# Shaping a nanobody against the ribonuclease VapC

Our target was the ribonuclease VapC from Actinomycetes, with this sequence: MPGSLIYLDSSVALRTLLDVPERERLRAWIDRTPHVLSSRLLRTEVIRVLRREGRSPAEAAPLLDRVGLLEIGQETFTVAESIERHVRTLGALHLASALLIGEPVTVATHDTAMAEVARHLGLAVIDPVVGDT

The binder was a nanobody, and it started out like this: EVQLVESGGGVVQPGGSLRLSCAASGFTISTFAMSWVRQAPGKGPEWVSAIIARIDKTYYADSVKGRFTISRDNSKNTLYLQMNSLRPEDTALYYCAKDLVLINGKWLGISSQGTLVTVSS

Computed backbone of the complex, before any changes:
Amino acid sequence: MPGSLIYLDSSVALRTLLDVPERERLRAWIDRTPHVLSSRLLRTEVIRVLRREGRSPAEAAPLLDRVGLLEIGQETFTVAESIERHVRTLGALHLASALLIGEPVTVATHDTAMAEVARHLGLAVIDPVVGDT
Amino acid sequence: EVQLVESGGGVVQPGGSLRLSCAASGFTISTFAMSWVRQAPGKGPEWVSAIIARIDKTYYADSVKGRFTISRDNSKNTLYLQMNSLRPEDTALYYCAKDLVLINGKWLGISSQGTLVTVSS
Repeated sequence: MPGSLIYLDSSVALRTLLDVPERERLRAWIDRTPHVLSSRLLRTEVIRVLRREGRSPAEAAPLLDRVGLLEIGQETFTVAESIERHVRTLGALHLASALLIGEPVTVATHDTAMAEVARHLGLAVIDPVVGDT
Repeated sequence: EVQLVESGGGVVQPGGSLRLSCAASGFTISTFAMSWVRQAPGKGPEWVSAIIARIDKTYYADSVKGRFTISRDNSKNTLYLQMNSLRPEDTALYYCAKDLVLINGKWLGISSQGTLVTVSS
């Protein structure tokens, strides 16, 4: 059986790129985590933040080269639309993507709203930003 | 070896019913998510339904909602699609699918080969 699959959202991913105290620790955590997944949305989210910060989109490559990006399909939108608890649209799409993975997965997020909804949906959750790794 | 084998297709009149089966081997369908997908002649794949076993939830495309029911029998490791009130536009090759399975160090999707459903007068 494979090790734990980690589904990563932008709240953690961005902290591996931006100038924050936890950056190097989070980079090391990703480096030692064998199976890190996210949605194709993550690439867009990261690149848009880098542009807003006046930084080159190329800076995302070290992160994005380590993350398996799942495609978005009609099923992703259908599942996301059915989530009854309040969460922002991009969060709903991330959670739908995690739910549709055919293997057990743990959601890694620093967004407390996403974490609460993920747990309600029966997904395991960790917050690597606060050292929960 | 991970495999999905479907059966149950055939020819049926409009308004009729069919039940498709998808037998899984090499993994346990009770752990996470499984889907039904269809492809009409000359068209791209269309997602039909999913079951997310971990949360005991089922989902349907708008085009089949209320007519089709996805279900499973964990003791037989088998996924089902009950199709009622069939219409000519339901004519397609139907197959079951599983997203992302770790095979030989790679993450792969797998699907069955498909069973033809023809709805015609």

The site combined helical target residues, including Thr78, Val79, Ser82 and the hydrophobic run Leu99, Leu100 and Ile101, with a loop carrying Gly102 and the acidic Glu103. Numbering runs sequentially along each chain and follows no antibody scheme. Every structure and outcome I'll describe was predicted by a model, and none was tested at the bench.

## 1. F32V/I52W

The first candidate changed two binder loops. Phe32, in CDR1, lay against the target's Gly102 and Glu103, while Ile52, in CDR2, nestled among its Val79, Leu99 and Leu100.

What F32V/I52W did, basically, was sharply reduce predicted binding, so the start remained the working design. The model could no longer place the binder reliably. Tryptophan may have overcrowded the hydrophobic patch, but I can't separate the two substitutions.

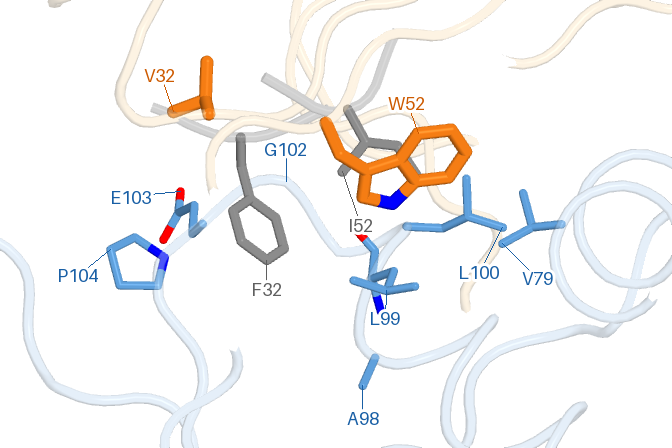
F32V/I52W near target Val79, Leu99, Leu100 and Glu103, with old side chains gray, new ones orange and target residues blue. Here and below, any dashes link polar atoms that lie close in one sampled model; a bond that most other predictions lack is treated as absent in the text.

## 2. F32S

This candidate changed only the binder's Phe32, the ring resting on target Gly102 and Glu103.

Following F32S, the modelled complex was more stable, and this became the working design. Serine only grazed target Gly102. Perhaps a small polar residue suited this acidic loop better than a bulky hydrophobic one.

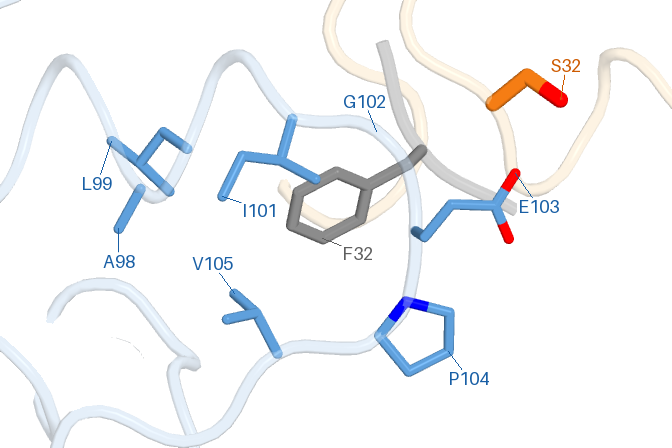
F32S beside target Gly102, Glu103 and Pro104.

## 3. L102D

In CDR3, the binder's Leu102 leaned on target Glu71, and their backbones shared a hydrogen bond.

Here's my read on L102D: probably no real difference in predicted affinity, so leucine stayed. The pose shifted, and aspartate just brushed target His35. Binder Val101 and Trp107 picked up target Leu37 and Leu70, respectively, which may have offset the lost contact.

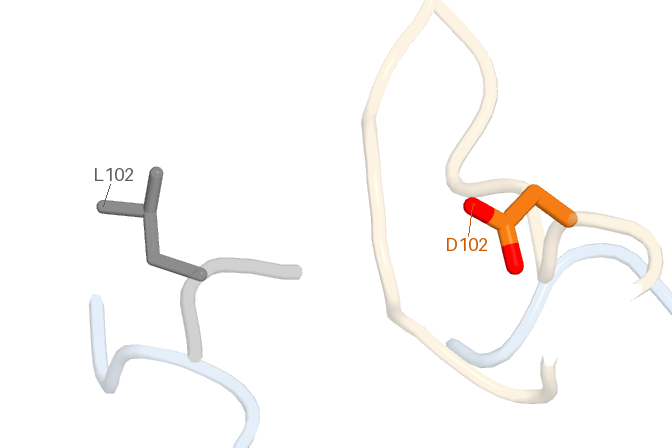
L102D, with the old binder laid onto the new pose and no target residue close enough to draw.

## 4. A33D

Back in CDR1, the binder's Ala33 made light contact with target Leu100 and Gly102.

What A33D did was cut predicted binding severely, and it was dropped. No dependable pose emerged. I suspect a carboxylate was costly to shield from water beside a leucine, especially with target Glu103 nearby.

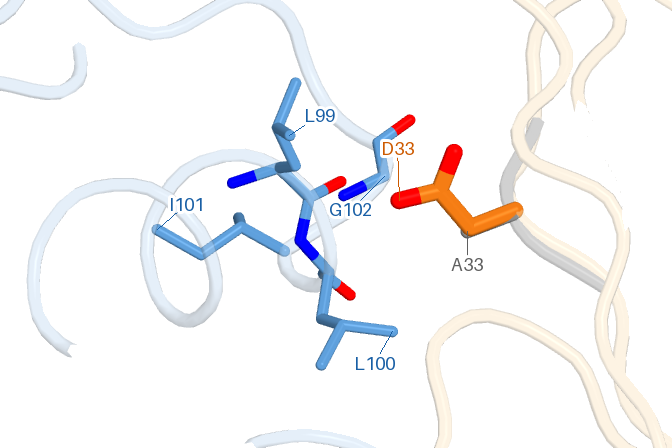
A33D laid onto the earlier design's pose, near target Leu100 and Gly102.

## 5. A33K/D99E

This candidate paired a substitution at binder Ala33, which skimmed target Leu100 and Gly102, with one at Asp99, a CDR3 residue close to the like charge of target Glu103.

Following A33K/D99E, the complex was predicted to be far less stable, and neither substitution was kept. The binder's placement became uncertain. Lysine may have been too large, and glutamate preserved the negative charge, so either could have contributed.

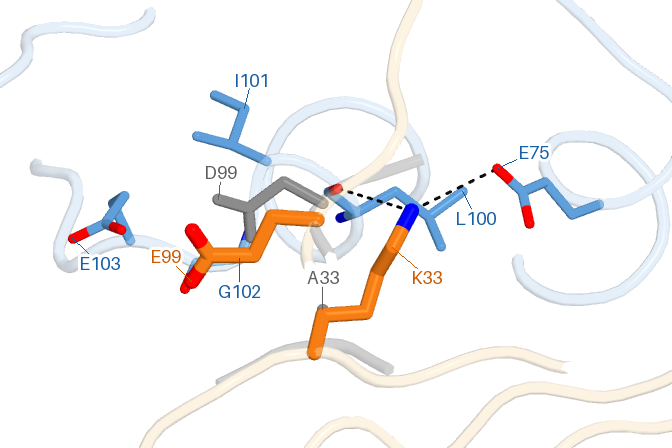
A33K/D99E with target Glu75, Leu100 and Glu103.

## 6. Y59Q

Just beyond the CDR2 loop, the binder's Tyr59 rested on Thr78 and Val79 of a target helix.

My read on Y59Q: probably a large loss in affinity, going by the prediction, so tyrosine stayed. The model found no convincing arrangement. A flexible amide presumably could not replace a broad ring lying against that helix.

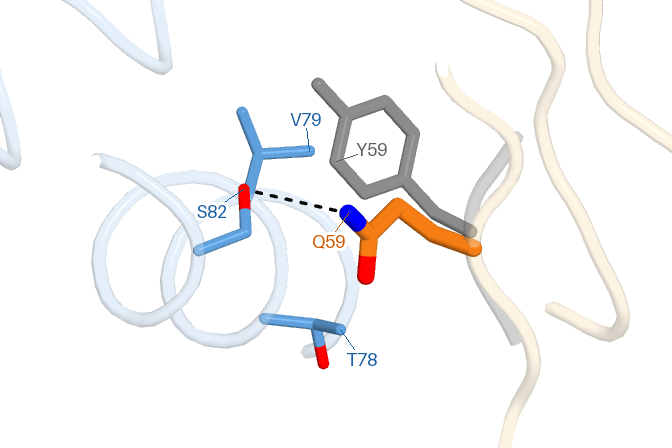
Y59Q beside target Thr78, Val79 and Ser82.

## 7. I52Q

Here the binder's Ile52, in contact with target Val79, Leu99 and Leu100, was changed by itself.

What I52Q did, basically, was weaken computed binding greatly, and isoleucine was retained. There was no trustworthy pose to inspect, but those three hydrocarbon side chains would likely have offered an amide nothing in exchange for its water.

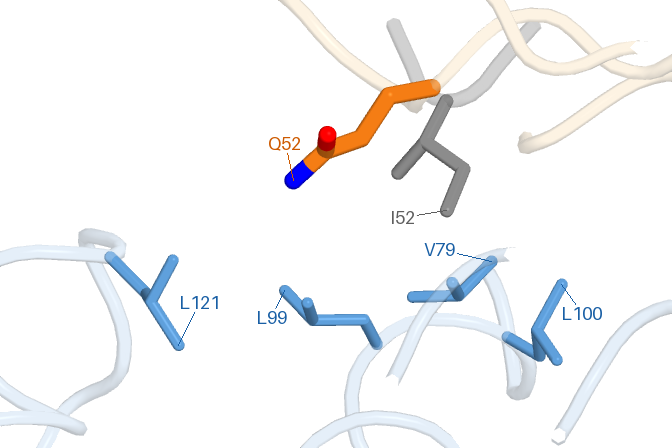
I52Q laid onto the earlier design's pose, among target Val79, Leu99 and Leu100.

## 8. G105P

The binder's Gly105, in CDR3, hydrogen-bonded through its backbone to target Glu71.

Following G105P, the modelled complex was much less stable, and glycine stayed. The pose could not be assigned with confidence. Proline has no backbone amide hydrogen and restricts the chain's shape, so it may have broken that bond or distorted the loop.

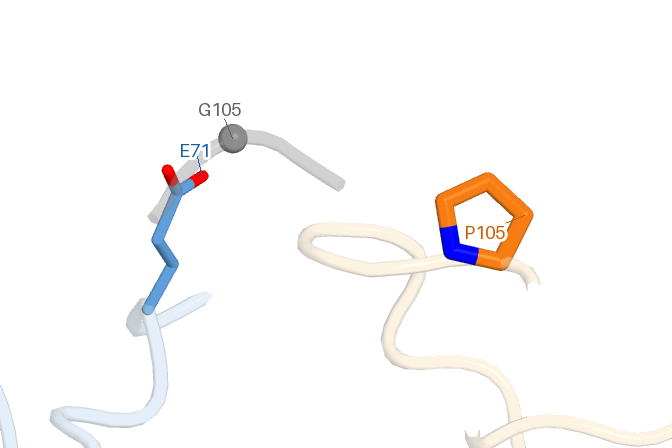
G105P laid onto the earlier design's pose, near target Glu71.

## 9. D99T

The binder's Asp99 still held its negative charge near target Glu103, and this candidate made it threonine.

Here's how I read D99T: probably a large gain in predicted affinity. It joined F32S in the working design. Threonine hydrogen-bonded to the backbone of target Leu100 and pressed against target Ile101, although binder Arg54 lost its bond to the backbone of target Leu99. The likely explanation is that threonine removed a repulsion while offering a hydroxyl to the backbone and a methyl to the hydrophobic surface.

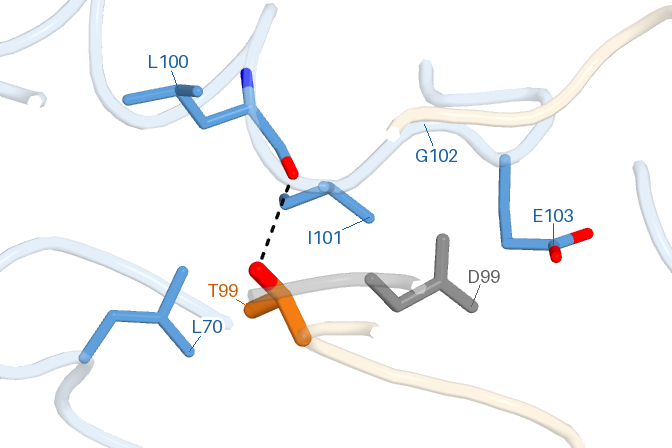
D99T with target Leu100, Ile101 and Glu103.

## 10. I52L

This substitution swapped the binder's Ile52, still against target Val79, Leu99 and Leu100, for its isomer.

What I52L did was lower predicted binding steeply, so it was set aside. Of the three target partners, leucine kept only Leu99. Together with the glutamine result, this suggests the patch needed isoleucine's particular branching as well as its hydrophobicity.

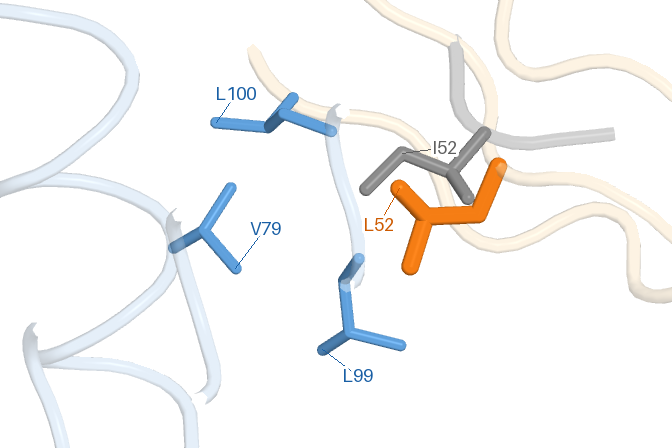
I52L beside target Val79, Leu99 and Leu100.

## 11. A50L/R54L

Around CDR2, binder Ala50 scarcely reached target Leu100, and binder Arg54 made only glancing contact with target Glu103, Pro104 and Gly122.

Following A50L/R54L, the computed complex was more stable, and both substitutions entered the working design. Leu50 settled on target Leu100, and Leu54 on target Leu123. Binder Ile55 gained contact with target Leu121, and binder Tyr59 touched and hydrogen-bonded to target Ser82, while binder Ile52 let go of target Leu100. Broader hydrophobic coverage plausibly helped, though I can't credit either leucine alone.

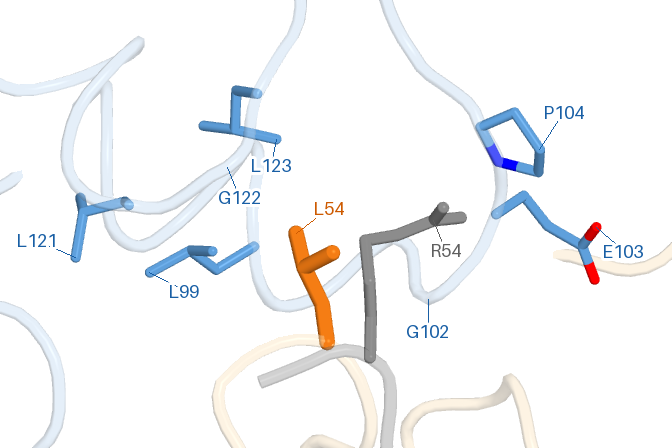
R54L near target Glu103, Pro104, Gly122 and Leu123.

## 12. L54W

The binder's new Leu54, lying against target Leu123, was now changed to tryptophan.

My reading of L54W: probably a large drop in modelled affinity, so leucine stayed. Tryptophan spread over target Leu99, Gly102, Glu103, Pro104 and Gly122 and hydrogen-bonded to the backbone of target Leu121. But the pose moved, separating binder Ile52 from target Val79 and costing binder Ala33 its packing, and Thr99 its hydrogen bond, with target Leu100. The large ring apparently made its contacts at the expense of the central ones.

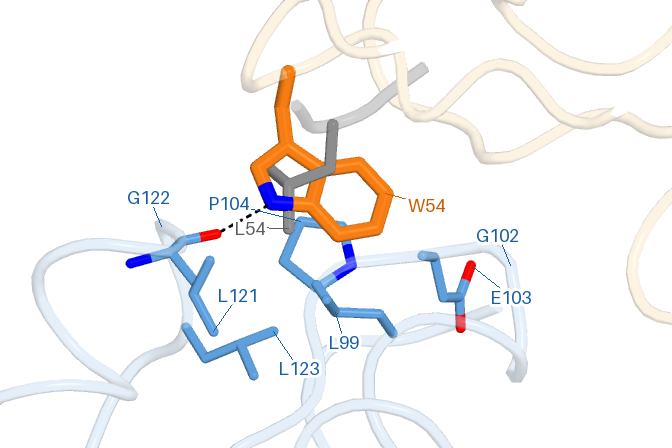
L54W among target Leu99, Glu103, Pro104, Leu121 and Leu123.

## 13. L102K

By this point, the binder's Leu102 made only a faint contact with target Gly3.

What L102K did, basically, was reduce expected binding by a wide margin, and it was not kept. Lysine lay against target Glu71, forming a salt bridge and a backbone hydrogen bond, and neighbouring binder residues Ile103 and Gly105 gained contacts too. However, the pose shifted: binder Ala33 came off target Leu100, and binder Lys98 and Thr99 lost their hydrogen bonds to the target backbone. The new attraction may have drawn CDR3 away from a better position.

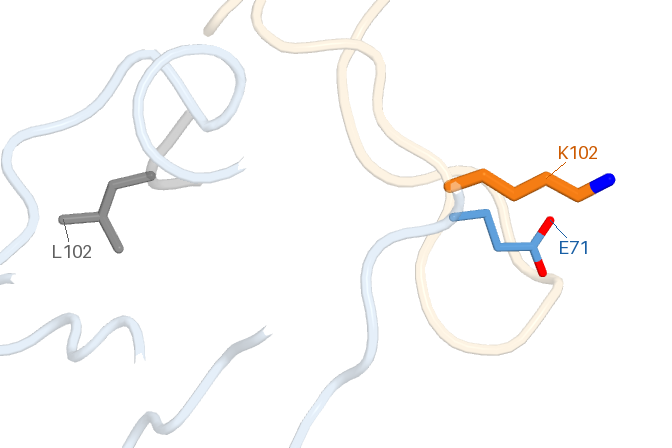
L102K near target Glu71, with the old binder laid onto the new pose.

## 14. W107F

Further along CDR3, the binder's Trp107 spanned target Gly3, Leu5, His35 and Glu103.

Following W107F, the predicted complex was far less stable, and tryptophan remained. Phenylalanine reached only target Leu5 and His35. Elsewhere, binder Leu54, Ile55 and Tyr59 lost their packing against target Leu123, Leu121 and Ser82, respectively. I'd infer that the larger ring helped seat the whole interface.

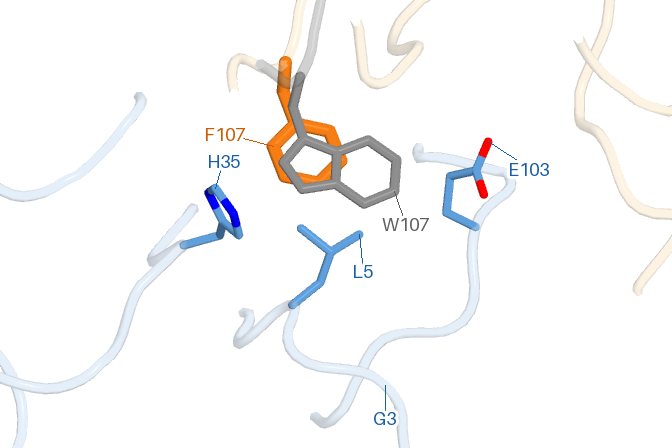
W107F with target Gly3, Leu5, His35 and Glu103.

## 15. S32Y/L100G

Binder Ser32 lightly brushed target Gly102 and Glu103, while the binder's own Leu100 sat against target Ile101.

Here's my read on S32Y/L100G: probably a large loss in predicted affinity, and neither was carried forward. Tyrosine leaned on target Glu103, but glycine held no lasting contact. In a shifted pose, binder Ala33 traded its packing on target Leu100 for a backbone hydrogen bond with target Gly102, and binder Lys98 and Thr99 lost their bonds to the target backbone. Renewed bulk at position 32, a looser CDR3, or both could have been responsible.

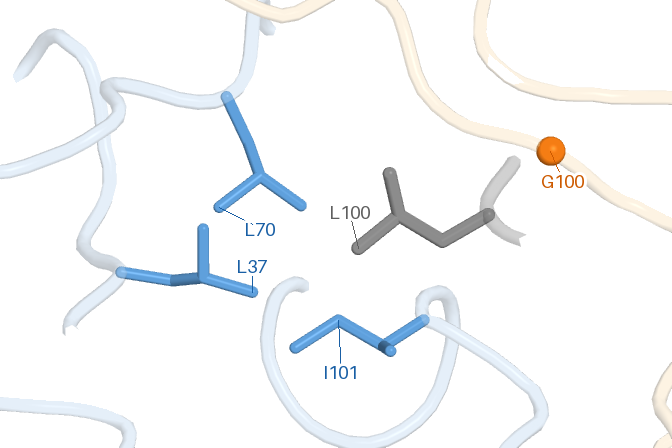
L100G near target Leu37, Leu70 and Ile101.

## What this target wants from a binder

The best design overall carried F32S/A50L/R54L/D99T. It was predicted to bind far better than the start, with a confidently modelled interface.

Here is its sequence: EVQLVESGGGVVQPGGSLRLSCAASGFTISTSAMSWVRQAPGKGPEWVSLIIALIDKTYYADSVKGRFTISRDNSKNTLYLQMNSLRPEDTALYYCAKTLVLINGKWLGISSQGTLVTVSS

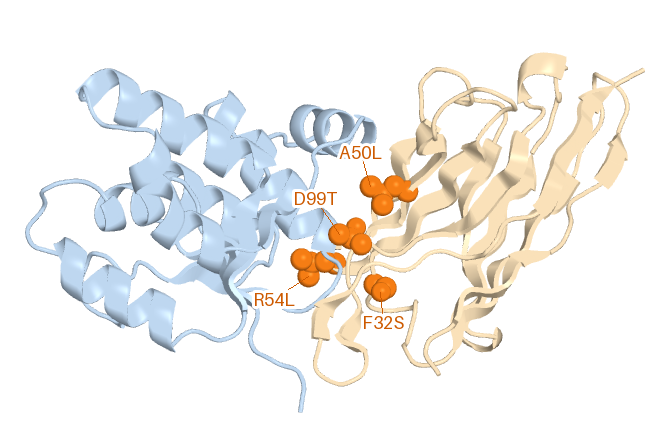
The whole final complex, with the target pale blue, the binder pale orange and side chains that differ from the start as orange spheres.

The predictions favored aliphatic side chains over the target's hydrophobic patch: binder Leu50 on target Leu100, Ile52 on Val79, Leu54 on Leu123, and Ile55 on Leu99 and Leu121. Large binder aromatics flanked them, with Trp47 and Tyr59 on the helix around target Thr78, and Trp107 reaching from target Leu5 and His35 to Glu103.

Near target Gly102 and Glu103, they favored small residues at binder positions 32 and 33, and a neutral threonine at 99 that bonded to the target backbone. Binder Lys98 supplied a salt bridge to target Glu103 and a hydrogen bond to the backbone of Gly102, while binder Leu100 covered target Ile101.

They disfavored acidic side chains at binder positions 33 and 99, a change of shape or polarity at 52, smaller replacements for Tyr59 or Trp107, and proline at 105. They also counted against tryptophan at 54 and lysine at 102, whose attractive new contacts came with a shifted pose and the loss of the interface's central hydrogen bonding.